Engineer: The surface this nanobody covers is a helix and a neighbouring strand of a GNAT family acetyltransferase from Lactobacillales.

The target is: MEIMNLAVAKKFRGQKLAQKMIAEALNWSKQVGFRRVEIGTGSTGVAQLYLYQKCGFRMTHIEQDFFVRHYEEAIIENGLVLKDMVRLAQDLV

The starting binder is: QVQLQESGGGSVQAGGSLRLSCVASGSISNLYSMDWYRQAPGKQRELVAGIFGNILRGYGDFVKGRFTISRDNAKNTVYLQMDSLKPEDTAVYYCAAEERLSPSRTVTYWGHGTQVTVSS

The two are predicted to dock like this:
């Protein structure tokens, strides 16, 4: 992959929630009264997939080619071309 | 200071669709979330949908998959796609945004609202 793809990958990574921010977001969601929350991450984002499931999210569906449609340049994550968005969700009590 | 401007409201028959927009301007770099609320005459304002950190999306109980929130950070705009509209969805829809000033202090900004009317 060319060096220009690194800049696109950094932009994408800037959109991920850190572990501390996930807890804050869930607390916010409960405070304002949401009953269901959804989150997404790239299919090649193994750490994010694990983290979101550890925080109570379950995978619901795949948006195929999400990154192909929304980014003009290929994104390389964990040595793979990132194409698909994995959507996860949970119900809040 | 943050200013929020809603648009996209209007009249539609039941089963129809509308797309609301909310444009944020001003000192927007510290906003954590943007939300949609609605208020029908004689009723309390209720949460419709919200987006935190540009990727976590929340929905109110009555939405039941009919509405979808999304955000375009390049335009500082949040959208509410409303499908399968019902007469009970008739309300003024308000955009709101939250700014975290400190770990314990949050400020909420409100738009002026946009009317949505769903006729049977």
């Amino acid at each position: 992959m060319e060096i220009m793809n690194l800049a696109v990958a950094k932009k994408f990574r800037g959109q991920k929630l850190a572990q501390k921010m996930i807890a804050e977001a869930l607390n916010w969601s409960k405070q304002v009264g949401f009953r269901r929350v959804e989150i997404g991450t790239g299919s090649t984002g193994v750490a994010q997939l694990y983290l979101y499931q550890k925080c109570g999210f379950r995978m619901t569906h795949i948006e195929q080619d999400f990154f192909v449609r929304h980014y003009e340049e290929a994104i390389i994550e964990n040595g793979l071309v990132l194409k698909d968005m994995v959507r996860l969700a949970q119900d809040l009590v | 200071q943050v200013q929020l401007q809603e648009s996209g409201g209007g009249s539609v028959q039941a089963g129809g669709s509308l797309r609301l927009s909310c444009v944020a301007s001003g000192s927007i770099s510290n906003l954590y979330s943007m939300d949609w609320y609605r208020q029908a005459p004689g009723k309390q304002r209720e949460l419709v949908a919200g987006i935190f950190g540009n990727i976590l999306r929340g929905y109110g109980d009555f939405v039941k998959g009919r509405f979808t929130i999304s955000r375009d950070n390049a335009k500082n705009t949040v959208y509410l796609q409303m499908d399968s509209l019902k007469p009970e969805d008739t309300a003024v829809y308000y955009c709101a945004a939250e700014e975290r000033l400190s770990p314990s202090r949050t400020v909420t900004y409100w738009g002026h609202g946009t009317q949505v009317t769903v006729s049977s």

Numbering runs sequentially along each chain, without an antibody scheme. How do they meet?

Analyst: In CDR2, the binder's Arg57 and Tyr59 form backbone hydrogen bonds with the target strand at Arg35, Arg36 and Glu38. Binder Phe52 lies against the helix, and Arg100 in CDR3 forms a salt bridge with target Glu24. All structures and binding effects here are predictions and may be mistaken.

Engineer: What do Leu56Ile and Pro103Gly do together?

Analyst: The mutant is far less likely to bind, by the model. Leu56 contacts target Val37, Ile39 and Phe57 in the parent, while Pro103 has no lasting partner. The mutant has no reliable placement, and neither mutation can be singled out.

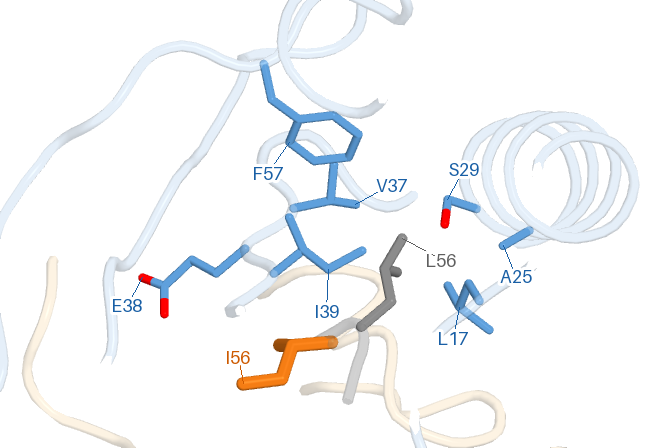
Leu56Ile overlaid on the parent's pose near target Val37, Ile39 and Phe57, with the old side chain gray, the new one orange and target residues blue. Each close-up shows one of several predicted models, with close polar atoms joined by dashes; the discussion ignores those that don't recur across predictions.

Engineer: And Glu98Lys, in CDR3?

Analyst: It is predicted to bind worse. Glu98 only grazes target Trp28, and with lysine the pose becomes uncertain. So light a contact hardly explains this, though the charge reversal may matter.

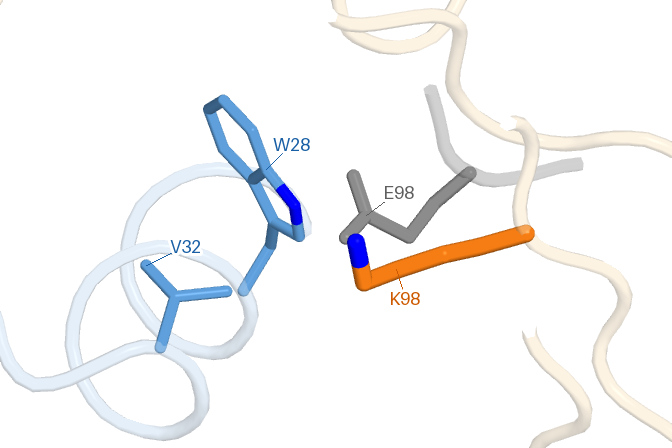
Glu98Lys near target Trp28 and Val32.

Engineer: What about Gly53Leu with Gly58Ala?

Analyst: The modelled interface improves, making this the parent. Leu53 reaches target Met21 and Ala25, where glycine had no stable contact. Ala58 rests on target Phe34, which glycine only brushed. Either could help by burying more hydrophobic surface.

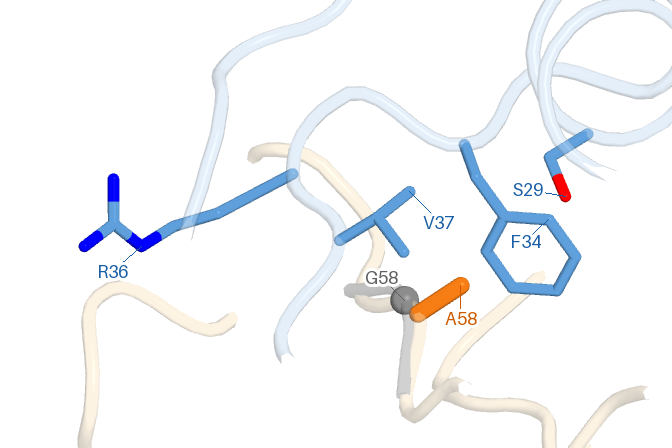
Gly58Ala beside target Phe34, Arg36 and Val37.

Engineer: Leu53Asp, Leu56Tyr and Tyr59Leu?

Analyst: Predicted binding is sharply reduced, with no dependable pose. The mutations put a charge beside target Met21 and Ala25, a larger ring by Val37 and Ile39, and remove the ring against Glu38. Any could be responsible.

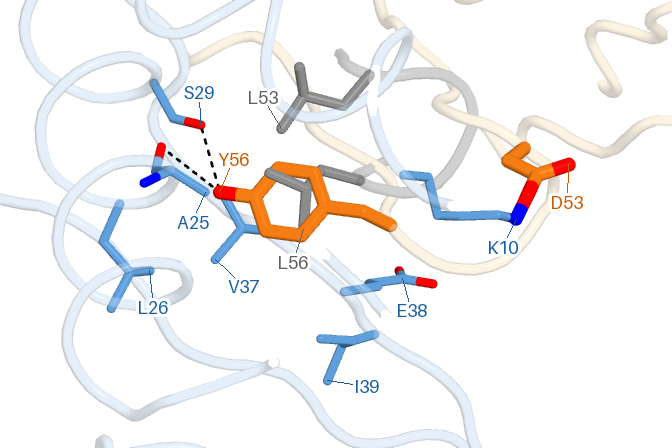
Leu56Tyr and Leu53Asp with target Ala25, Val37 and Ile39.

Engineer: What does Tyr59Lys do alone?

Analyst: It is expected to hurt badly. Tyr59 lies against target Glu38 and bonds to the backbone of Arg35 and Arg36, whereas the mutant finds no convincing pose. Lysine might seem to suit a glutamate, but the ring's packing probably matters more, and the target's arginines may repel it.

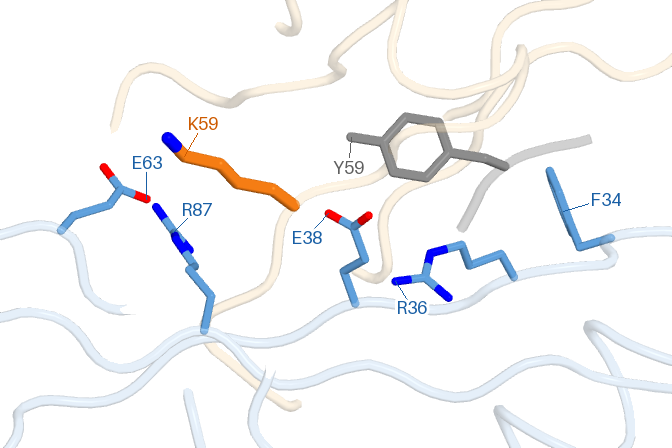
Tyr59Lys overlaid on the parent's pose near target Arg36, Glu38 and Arg87.

Engineer: Suppose Tyr59Phe comes with Tyr32Val in CDR1.

Analyst: The modelled interface deteriorates. Phe59 keeps tyrosine's contacts, but the binder's new Val32 loses target Ala25 and Trp28, and Leu53 leaves Met21. That suggests weaker helix packing, without excluding a role for Tyr59's hydroxyl.

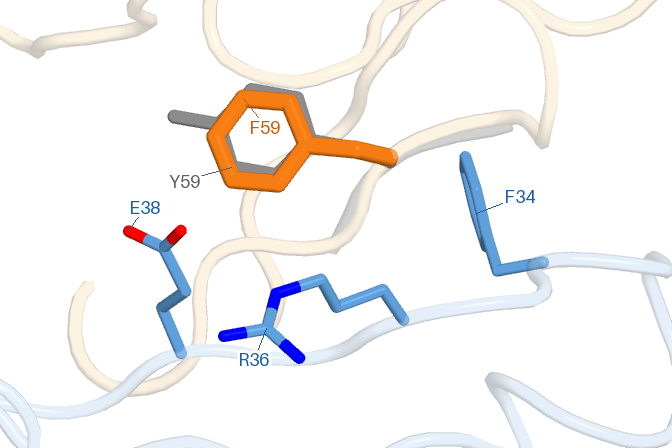
Tyr59Phe beside target Phe34, Arg36 and Glu38.

Engineer: How about Leu56Arg and Ala58Val?

Analyst: This mutant is predicted to bind much worse, and its placement is uncertain. Arginine brings charge to the hydrophobic patch around target Val37 and Ile39, while valine may crowd Phe34.

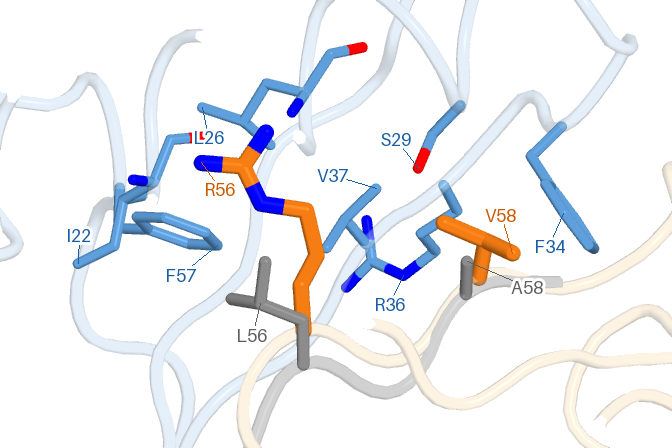
Leu56Arg and Ala58Val overlaid on the parent's pose near target Phe34, Val37 and Phe57.

Engineer: Back in CDR3, Glu98Val with Arg100Lys?

Analyst: Predicted binding is improved, and both are carried forward. The contacts don't show why: Val98 touches target Trp28 more lightly than the parent's glutamate does, and Lys100 loses the salt bridge to Glu24.

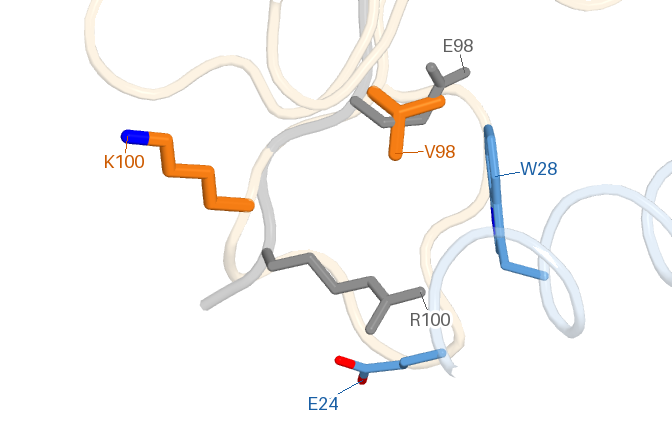
Glu98Val and Arg100Lys near target Glu24 and Trp28.

Engineer: Gly50Gln, Arg57Lys and Val98Ile?

Analyst: The modelled interface deteriorates severely. Gln50 gains a hydrogen bond to target Ser29 and presses on Phe34, Ile98 meets Trp28, and Lys57 keeps the backbone bond to Glu38. However, binder Phe52 leaves Phe34, and Tyr59 loses both backbone bonds. The added bulk may disturb the strand pairing.

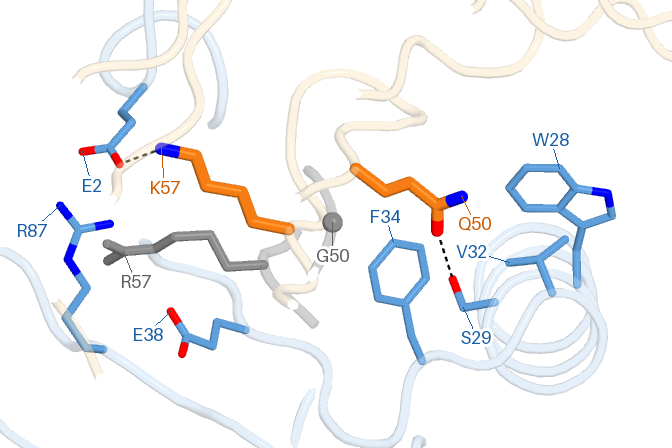
Arg57Lys and Gly50Gln with target Ser29, Phe34 and Glu38.

Engineer: What happens with Arg57Gly and Ala58Gly?

Analyst: By the model, the mutant is less likely to bind. Gly57 retains the bond to target Glu38 and removes a like charge near Arg87, but Gly58 only skims Phe34. Losing alanine's methyl could cost packing, and adjacent glycines could loosen the strand.

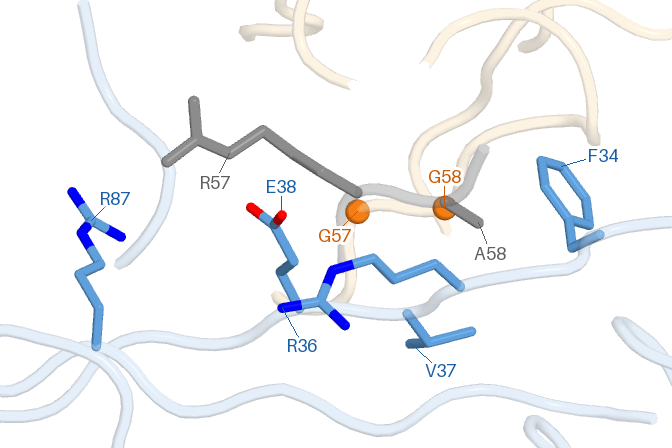
Arg57Gly and Ala58Gly near target Phe34, Glu38 and Arg87.

Engineer: And Leu56Phe with Ala58Thr?

Analyst: The pair is expected to hurt greatly. Phe56 adds target Ile22 to leucine's contacts, and Thr58 adds Val37 and a hydrogen bond to Arg36's backbone. Yet Tyr59 loses its bond to Arg35, and Leu53 leaves Met21. The larger side chains may gain contacts at the expense of overall fit.

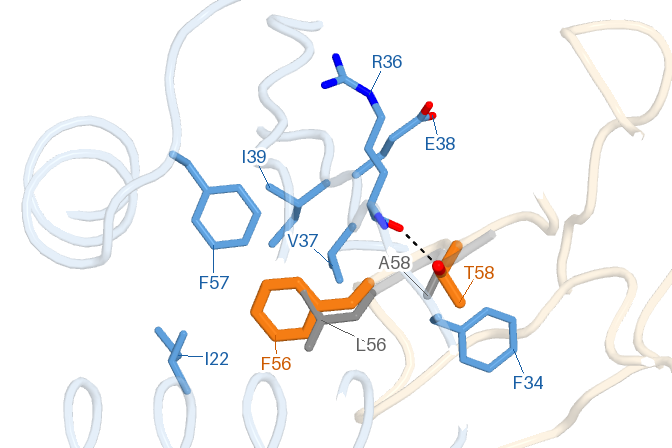
Leu56Phe and Ala58Thr among target Ile22, Phe34, Arg36 and Val37.

Engineer: Ile55Leu and Val98Thr?

Analyst: Predicted binding is essentially unchanged, so the parent stays. Leu55 keeps target Ile39 and adds Ile22, which Leu56 also reaches, while Thr98 sits closer against Trp28. Both positions appear to tolerate similarly sized replacements.

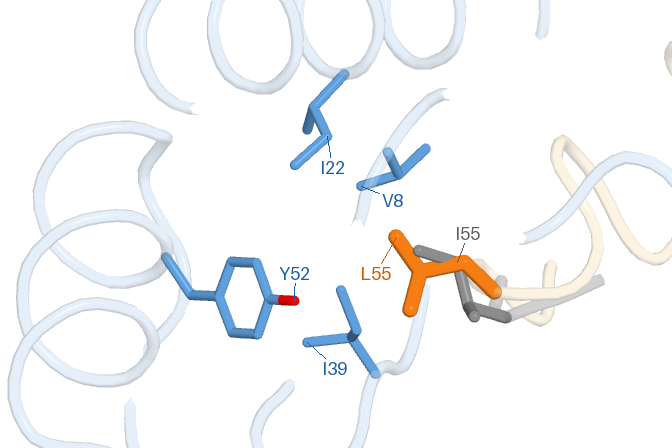
Ile55Leu near target Ile22 and Ile39.

Engineer: What about Phe52Val, in CDR2?

Analyst: It is predicted to bind better and becomes the parent. Phenylalanine contacts target Ala25, Trp28 and Phe34, and valine keeps only Trp28. Binder Ser33 and Val98 now settle against that tryptophan, although Leu56 loses target Phe57. Perhaps the smaller side chain lets its neighbours approach.

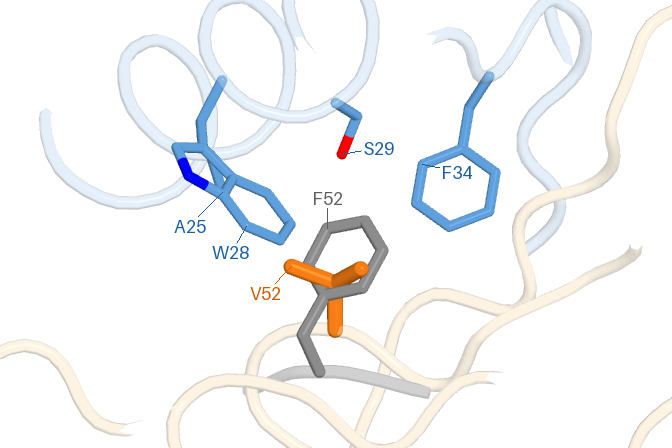
Phe52Val beside target Ala25, Trp28 and Phe34.

Engineer: Tyr32Leu, Leu56Ile and Ser104Gly?

Analyst: The modelled interface improves, and all three are kept. Leu32 holds target Trp28 but drops Ala25, Ile56 holds Val37 but drops Ile39, and position 104 still has no partner. Leu53 gains target Ile22, while Val52 leaves Trp28. These shifts don't clearly explain the gain. Leu56Ile also appears in the mutant with Pro103Gly, so that loss may reflect the proline change or the different parent.

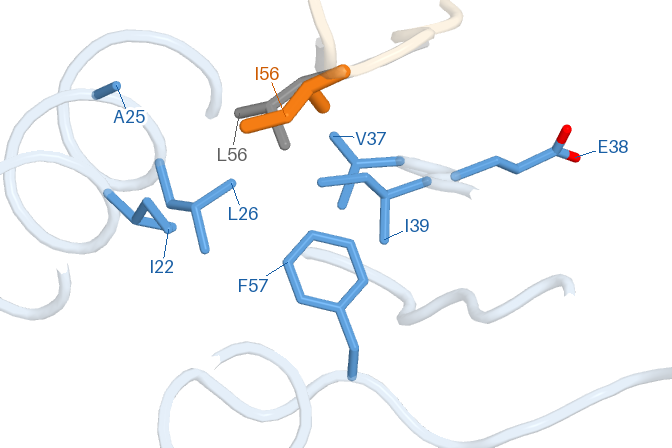
Leu56Ile near target Ile22, Val37 and Ile39.

Engineer: Leu53Tyr, Arg57Lys and Tyr59Ile?

Analyst: The mutant is much less likely to bind, by the model. Tyr53 trades target Ile22 for Met21 and a hydrogen bond to Glu24, and salt bridges form from Lys57 to target Glu2 and from Asp61 to target Arg35. Ile59 keeps the backbone bonds but loses its contact with Glu38. The missing ring is a plausible cause, though not an isolated one.

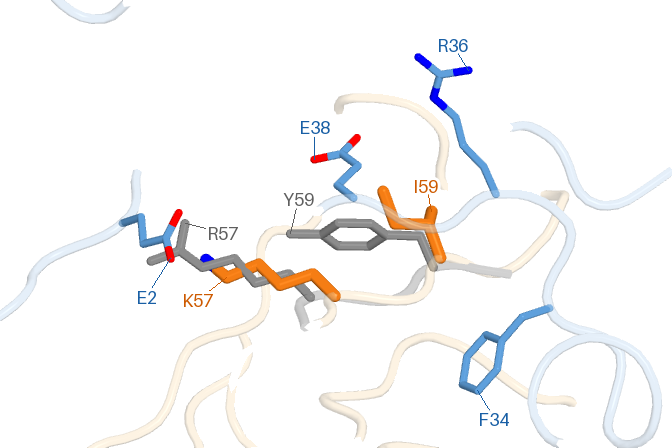
Tyr59Ile and Arg57Lys near target Glu2, Arg36 and Glu38, with the old binder laid onto the new pose.

Engineer: And Ala58Thr by itself?

Analyst: Predicted binding is greatly reduced. Threonine keeps target Phe34 and adds Val37, yet this mutation alone accounts for the loss. A branched side chain probably fits poorly here, consistent with the earlier threonine and valine mutants.

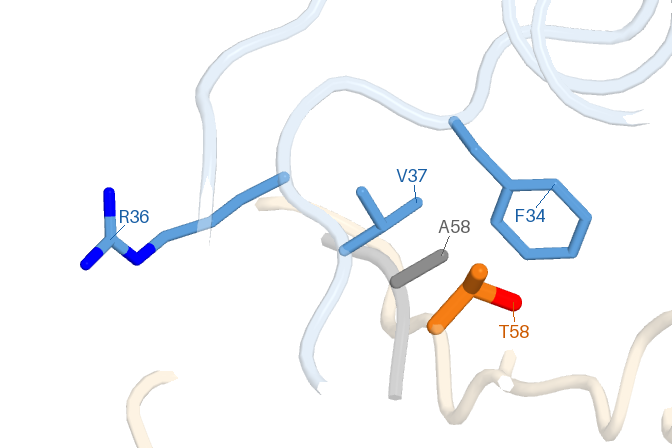
Ala58Thr beside target Phe34, Arg36 and Val37.

Engineer: Gly50Tyr, Ile55Lys and Arg57Asn?

Analyst: Together they are expected to hurt severely, leaving no credible pose. Tyrosine adds bulk where glycine grazes target Phe34, lysine brings charge beside Ile39, and asparagine replaces the residue paired with Glu38. Their effects can't be separated.

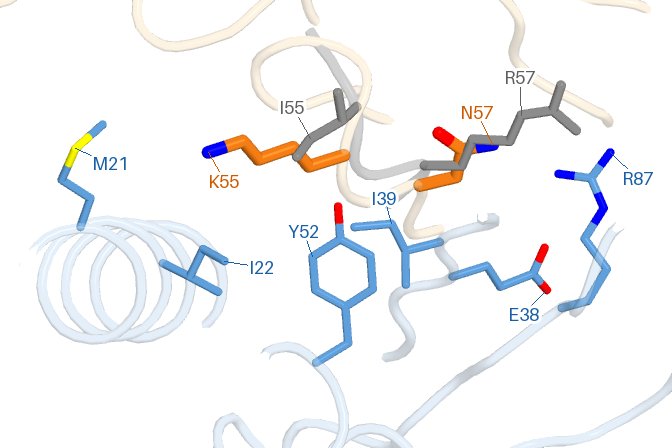
Ile55Lys and Arg57Asn overlaid on the parent's pose near target Glu38, Ile39 and Arg87.

Engineer: In CDR1, Ser33Lys with Asp35Glu?

Analyst: The mutant is predicted to bind far worse. Glu35 keeps aspartate's contact with target Phe34, but Lys33 gives up Trp28 and only brushes target Val32. Val98 also leaves Trp28, and Leu53 leaves Ile22. The longer side chains may push the binder away from the helix.

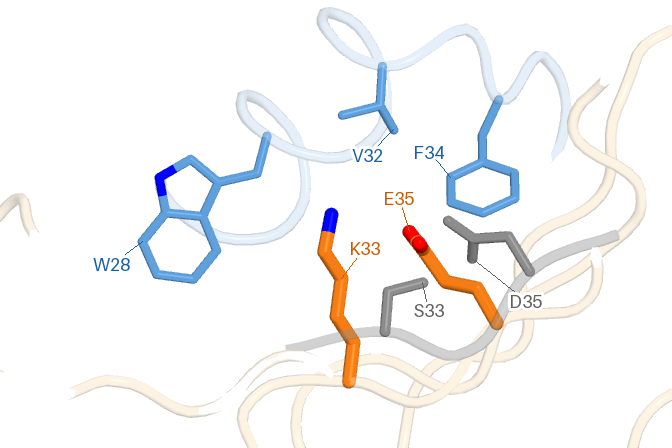
Asp35Glu and Ser33Lys near target Trp28, Val32 and Phe34.

Engineer: Which design comes out best overall?

Analyst: The one carrying Tyr32Leu, Phe52Val, Gly53Leu, Leu56Ile, Gly58Ala, Glu98Val, Arg100Lys and Ser104Gly. It is predicted to bind far better than the start, with a confidently modelled interface in which Lys100 does form a salt bridge with target Glu24.

Its sequence is: QVQLQESGGGSVQAGGSLRLSCVASGSISNLLSMDWYRQAPGKQRELVAGIVLNIIRAYGDFVKGRFTISRDNAKNTVYLQMDSLKPEDTAVYYCAAVEKLSPGRTVTYWGHGTQVTVSS

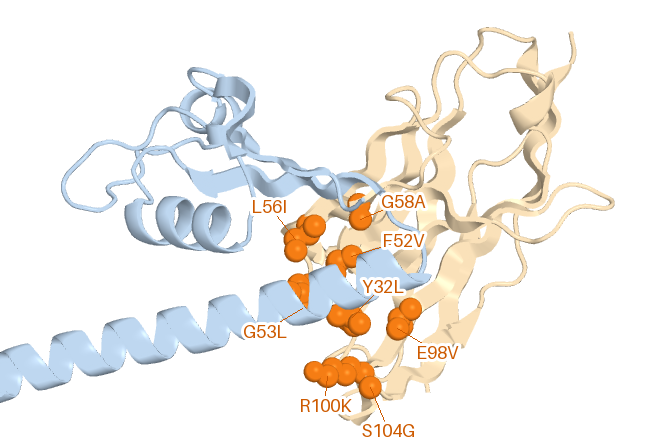
The final complex, with the target pale blue, the binder pale orange and side chains differing from the start as orange spheres.

Engineer: So what does this target want from a binder?

Analyst: The predictions favor backbone pairing from binder positions 57 and 59 to the target strand, with tyrosine at 59 against Glu38. They favor aliphatic side chains at 53, 55 and 56, facing target Ile22, Ala25, Val37 and Ile39. Target Phe34 is covered by Asp35, framework Leu47 and a small alanine at 58. Target Trp28 is best surrounded by Leu32, Ser33 and Val98, with valine preferred over phenylalanine at 52.

The clearest things to avoid are threonine at 58 and lysine at 59 or 98. Bulk at 50 and charge at 33, 53, 55 or 56 also look unfavorable, though only in combination with other mutations. Extra contacts do not by themselves improve predicted binding, especially when the strand pairing suffers.